# Reading the side chains of a hemoglobin minibinder

Our target is hemoglobin from Pseudoxanthomonas.

Target sequence: MRFSPEDEENFTGPSLRLCSEEEVVKLVADFYARVRQDALLGPVFSSQVKDWAWHEAHLVAFWSALLRGTRRFHGAPVSRHLEMPGLTAEFFERWLQVFEQTTADCGNPALQTMANESARSIGNTFWLRYQSFHSPDRDPQPLACCAL

Starting minibinder: MEEELREFLSKFSIKEQIEILEEIIYTLVMMMIALAFNSQQAAKAIEENGGGKDSPEYQKVKREFVRRMKELDKIERGVIKVLREAEARQ

The structures and outcomes we discuss are computed, so treat them as plausible predictions that no experiment has checked.

## Trial 1: Y26F

Let's begin on the binder's second helix, where Y26 lies against the target's F62, R72 and A76. Y26F removes only a hydroxyl, and it is computed to be strongly unfavorable. The ring trades its partners for target F73, and the binder's M30 and I33 each lose some packing. The hydroxyl may help seat the helix in this setting. The start remains our working design.

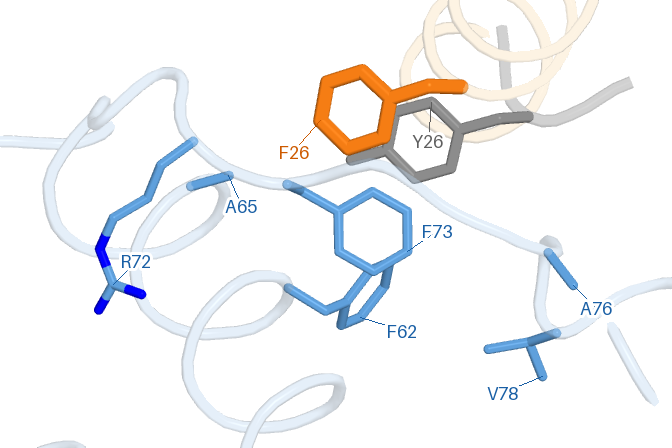
Y26F near target F62, R72, F73 and A76, with the old side chain gray, the new one orange and target residues blue. Here and below, any dashes link polar atoms that lie close in one sampled model; the discussion ignores those that don't recur across predictions.

## Trial 2: V29W

One turn along, binder V29 nestles among target V78, F126 and R129. Enlarging it to tryptophan is computed to be unfavorable. The indole reaches target S79, L82 and T125 but leaves V78, while binder Y26 loses target F62. The added bulk probably disturbs the surrounding fit.

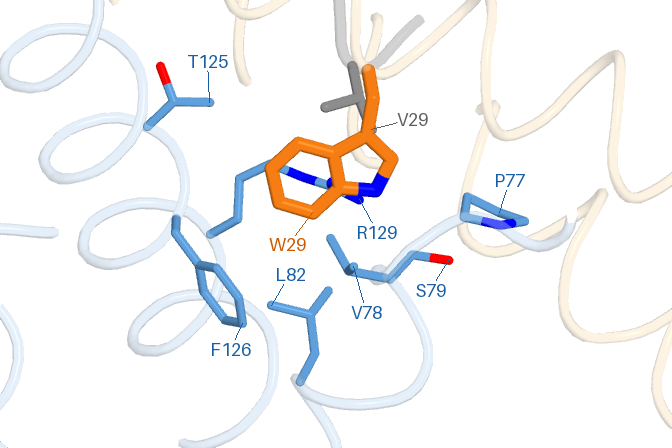
V29W among target V78, S79, L82, T125, F126 and R129.

## Trial 3: Q40F

Farther down the same helix, binder Q40 rests on target S121. What about phenylalanine here? The mutation is computed to be favorable. The ring keeps that contact and adds target N124, C146 and L148, plausibly burying nonpolar surface between a target helix and its terminal loop. Q40F enters the working design.

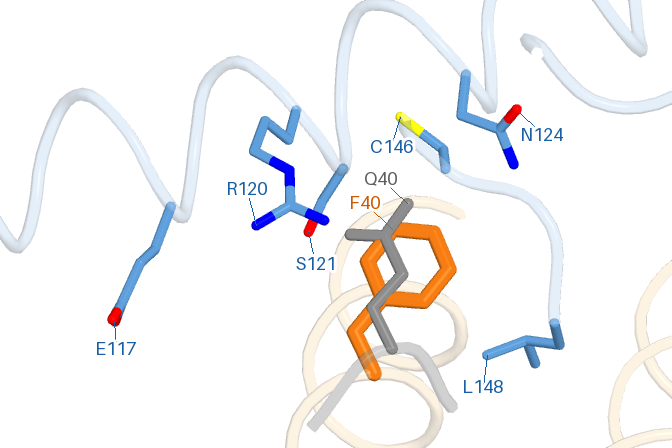
Q40F beside target S121, N124, C146 and L148.

## Trial 4: E76Q and R77L

On the binder's third helix, E76 forms a salt bridge with target R129, and R77 grazes target S132 and P136. Neutralizing both with E76Q and R77L is computed to be strongly unfavorable. No reliable binding arrangement emerges. We might suspect the lost salt bridge, but we cannot separate the mutations.

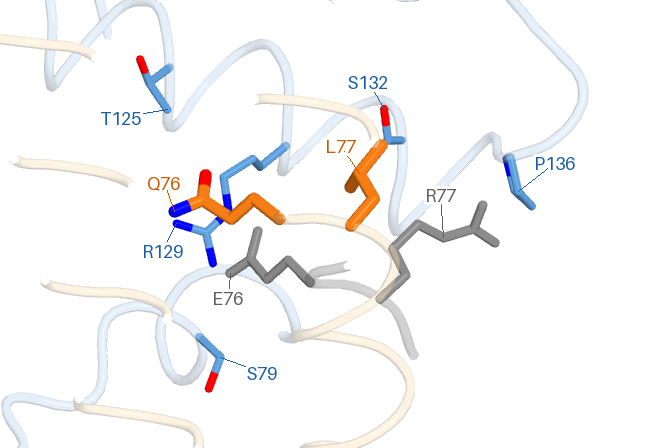
E76Q and R77L with target R129, S132 and P136.

## Trial 5: Q41L and K53R

Binder Q41, in the second helix, only brushes target E117, as does the binder's loop residue K53 with target A147. Together, Q41L and K53R are computed to be highly unfavorable. The leucine meets target F11, and the arginine hydrogen-bonds to the A147 backbone. Elsewhere, binder R84 approaches the like-charged target R80, but these mixed changes do not clearly explain so large a penalty.

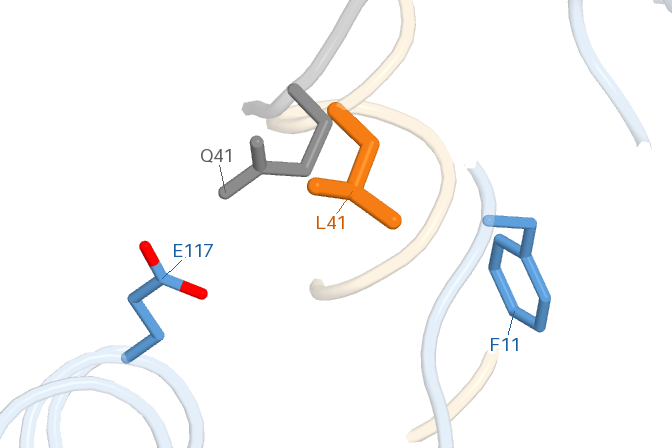
Q41L near target F11 and E117.

## Trial 6: V29W and F40T

Now we pair V29W, at the contact with target V78, F126 and R129, with F40T, which replaces the ring against target S121, N124, C146 and L148. The result is computed to be strongly unfavorable. Tryptophan keeps valine's partners and adds target T125, but threonine scarcely reaches L148, and binder M32 and I33 both lose T125. Crowding at one site may compound lost packing at the other.

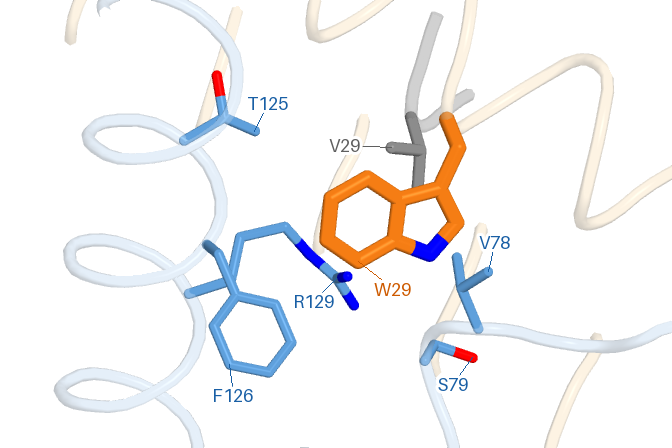
V29W with target V78, T125, F126 and R129.

## Trial 7: F37S and F40M

Binder F37 covers target M114, E117 and S118, one turn from F40 and its patch around target C146. Replacing both rings, through F37S and F40M, is computed to be unfavorable. The binder shifts: methionine still finds the terminal loop, but serine merely grazes target S121, and binder K44 loses its salt bridge to E117. Uncovering the F37 patch is a likely contributor.

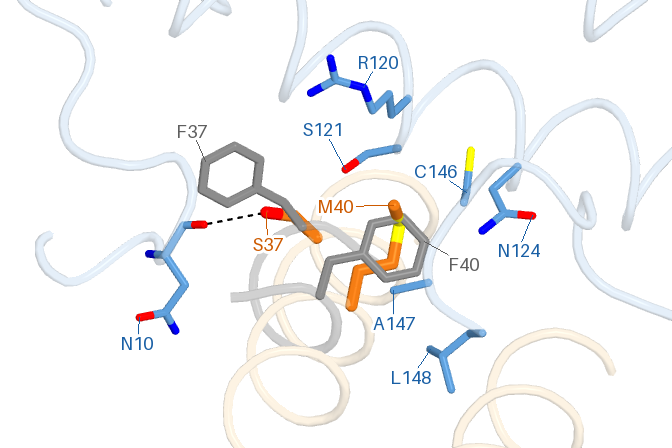
F37S and F40M near target R120, S121, N124, C146 and L148.

## Trial 8: A36L

Binder A36, in the second helix, sits against target S121. A leucine here is computed to be very unfavorable, and the binder can no longer be placed with confidence. The natural inference is that the helices approach too closely to admit much more than a methyl group.

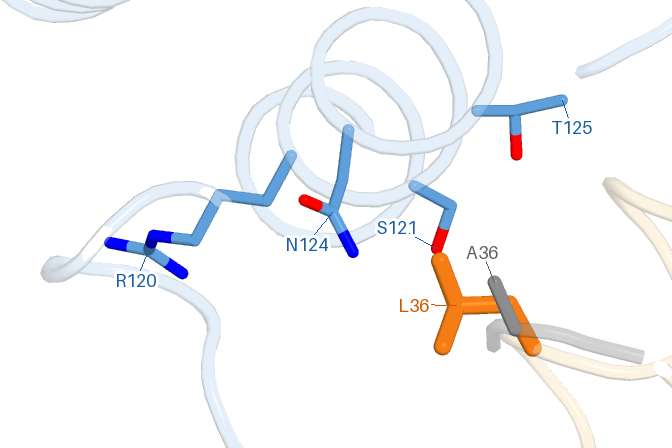
A36L facing target R120, S121, N124 and T125.

## Trial 9: A36L and A43M

Take A36L again, opposite target S121, and add A43M, where the binder's alanine lightly touches target L148. This pair is also computed to be very unfavorable, with no dependable pose. Methionine offers no rescue, and A36L alone could account for the result.

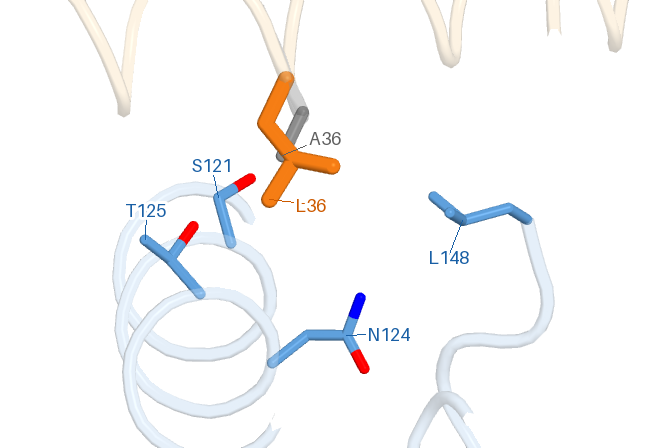
A36L with target S121, N124, T125 and L148.

## Trial 10: I33M and R84K

Binder I33, in the second helix, contacts target I122 and T125, while R84, in the third, pairs with target E83. I33M and R84K preserve nonpolar character and charge, respectively. They are computed to be strongly unfavorable, leaving the placement uncertain. Shape and reach may matter at either position, even within one chemical class.

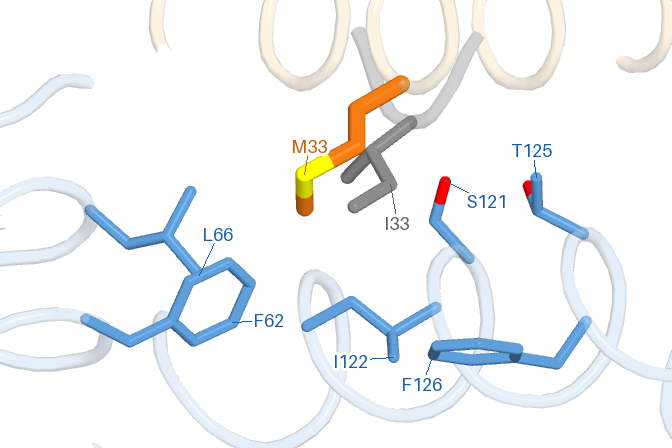
I33M among target F62, I122, T125 and F126.

## Trial 11: E23L and I25S

Early in the binder's second helix, E23 now has no consistent partner, and I25 skims target V78 and S79. The combination of E23L and I25S is computed to be highly unfavorable. Leucine finds no steady contact, and serine meets target P77. Meanwhile, binder Y26 loses target F62 and A76, and binder V29 loses target V78, so the cost may come through the neighbors.

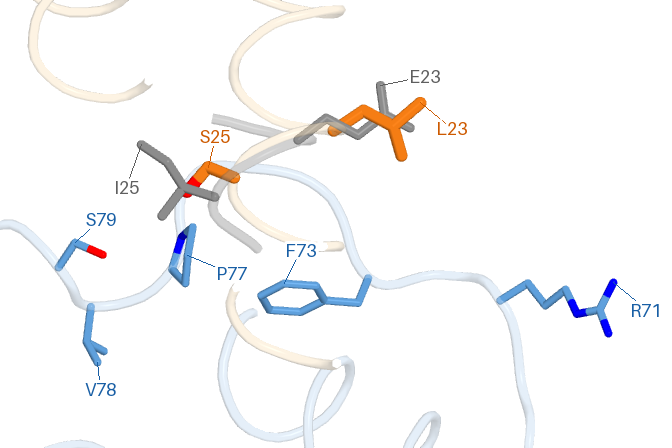
E23L and I25S near target F73, P77, V78 and S79.

## Trial 12: E23Q and F65Y

Here the unpartnered E23 becomes glutamine, and binder F65, on the third helix against target L128 and L148, becomes tyrosine. This pair is computed to be favorable. Q23 hydrogen-bonds to the backbone of target H74, while Y65 bonds to target N124 and keeps L148. Either new bond could explain the gain, and both mutations join the working design.

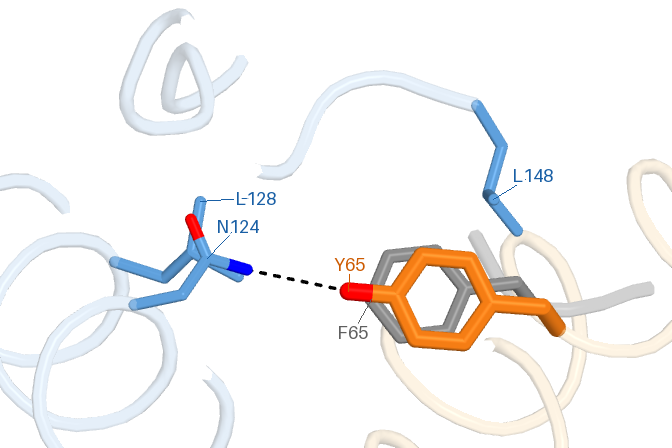
F65Y beside target N124, L128 and L148.

## Trial 13: Y26F and D73S

Binder Y26 now leans on target F73 and G75, and binder D73, in the third helix, hydrogen-bonds to target S132. Y26F with D73S is computed to be roughly neutral, so we keep neither. The ring holds the same partners, and serine only brushes S132. Compare trial 1: the tyrosine hydroxyl may matter less in these altered surroundings.

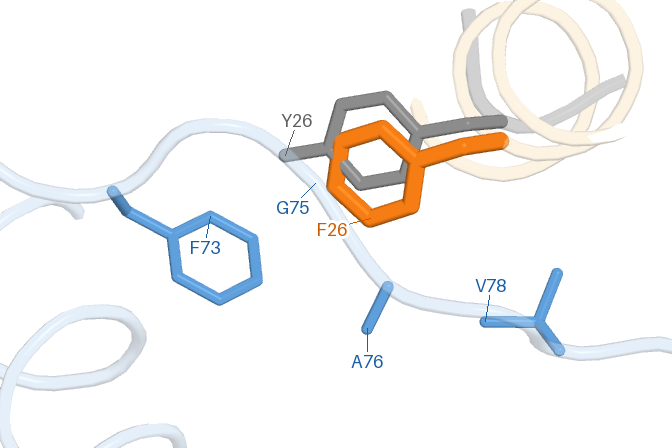
Y26F with target F73, G75, A76 and V78.

## Trial 14: Q23L and Y26N

Q23L replaces the amide bonded to target H74, and Y26N replaces the ring against target F73 and G75. Their joint effect is computed to be unfavorable. Asparagine still touches F73 and bonds to the G75 backbone, but leucine has no stable partner, and binder V29 loses target V78. The new bond apparently does not repay what is given up.

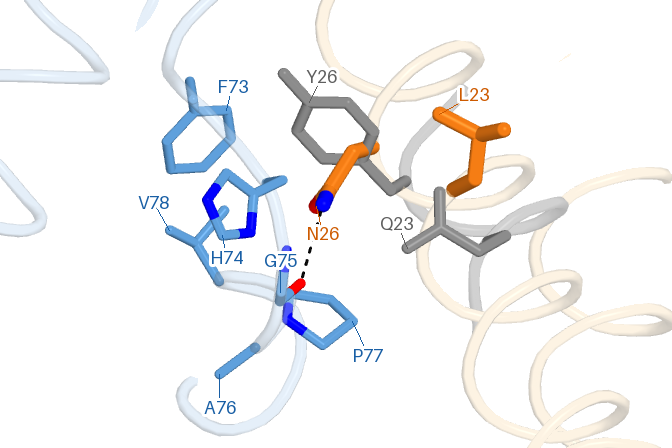
Q23L and Y26N along target F73, H74 and G75.

## Trial 15: V29Q and R84L

V29Q puts a polar group where valine meets target V78, F126 and R129, and R84L puts a nonpolar one where arginine pairs with target E83. The variant is computed to be strongly unfavorable and has no trustworthy pose. Burying an amide, removing the salt bridge or both could be responsible.

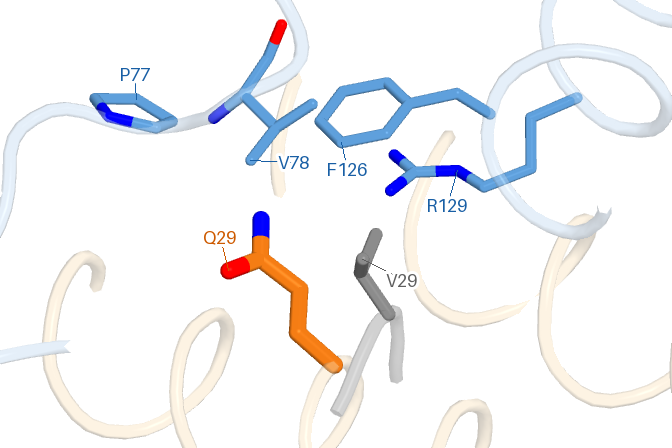
V29Q among target P77, V78, F126 and R129.

## Trial 16: I33K and F40Y

Next come I33K, where isoleucine meets target I122 and T125, and F40Y, where phenylalanine meets target C146 and L148. These are computed to be very unfavorable, and no confident complex forms. A charge in a largely nonpolar contact seems the likelier problem, although neither mutation is tested alone.

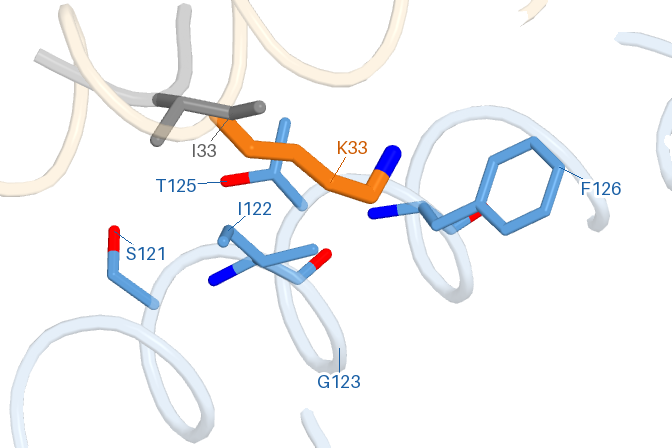
I33K facing target I122, T125 and F126.

## Trial 17: R77H and R84Y

Consider two arginines on the binder's third helix: R77 hydrogen-bonds to target S132, and R84 pairs with target E83. Exchanging them through R77H and R84Y is computed to be strongly unfavorable. The new contacts cannot be assigned reliably, but the rings may lack the reach and charge that those interactions need.

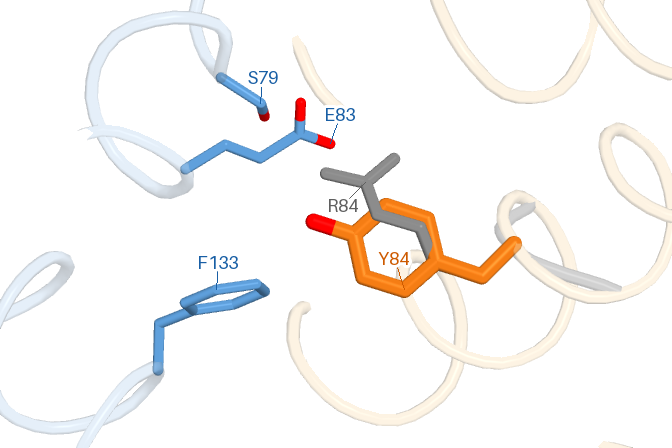
R84Y near target S79, E83 and F133, with the variant laid onto the earlier design's pose.

## Trial 18: Y26F and D73L

We return to Y26F, beside target F73 and G75, now with D73L replacing the aspartate bonded to target S132. This combination is computed to be favorable. The ring keeps its partners, while leucine settles against target L128, R129 and S132. Trial 13 differs only in having serine at binder position 73, so leucine makes that difference, probably by burying more surface. Both mutations enter the working design.

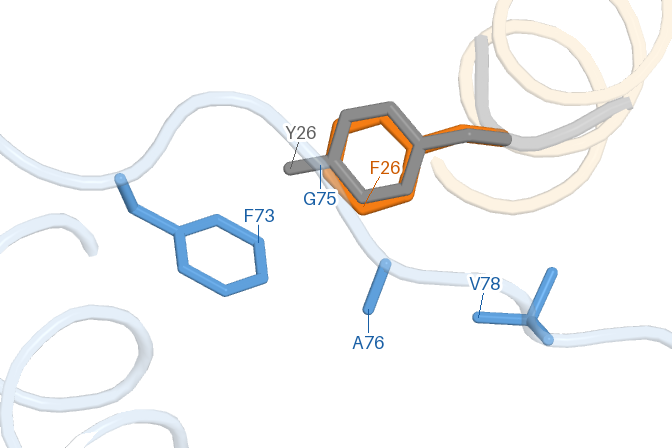
Y26F beside target F73, G75, A76 and V78.

## Trial 19: V29A and Y65F

V29A trims the side chain against target V78, F126 and R129, and Y65F removes the hydroxyl bonded to target N124. The net effect is computed to be about neutral. Alanine retains only R129, and phenylalanine keeps target L148. New contacts from binder E22 and I25 around target S79 may compensate. The working design stays as it is.

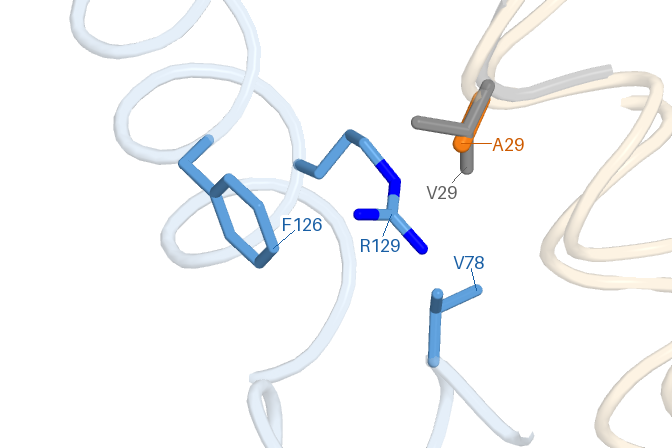
V29A with target V78, F126 and R129.

## What this target wants from a binder

The best design carries E23Q, Y26F, Q40F, F65Y and D73L, and is computed to be far more favorable than the start, with a confidently predicted interface.

Final sequence: MEEELREFLSKFSIKEQIEILEQIIFTLVMMMIALAFNSFQAAKAIEENGGGKDSPEYQKVKREYVRRMKELLKIERGVIKVLREAEARQ

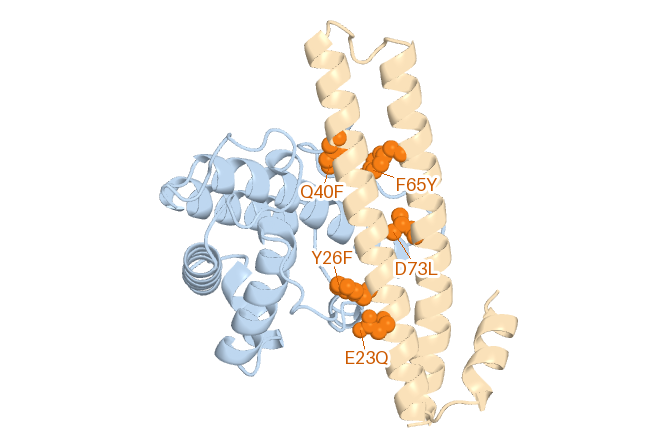
The final complex, with the target pale blue, the binder pale orange and side chains that differ from the start as orange spheres.

So what do we take away? Along the binder's second helix, the predictions favor a nonpolar face with carefully matched sizes: a small residue at 29, isoleucine at 33 against target I122 and T125, and alanine at 36 opposite target S121. They favor aromatic rings at 26, 37 and 40, facing target F73, M114 and L148, respectively.

On the third helix, the predictions favor leucine at 73 and an aromatic ring at 65. Around this packing, the best design keeps salt bridges from binder K44, K70, E76 and R84 to target E117, D139, R129 and E83, plus hydrogen bonds from binder Q23, Y65 and R77, although no trial isolates their individual worth.

The predictions argue against bulk at 29 or 36 and, less directly, against polar or charged groups at 29 and 33, small polar residues at 37 and 40, and replacing the charged residues at 76, 77 and 84. Above all, they favor added contact that leaves the neighboring fit intact.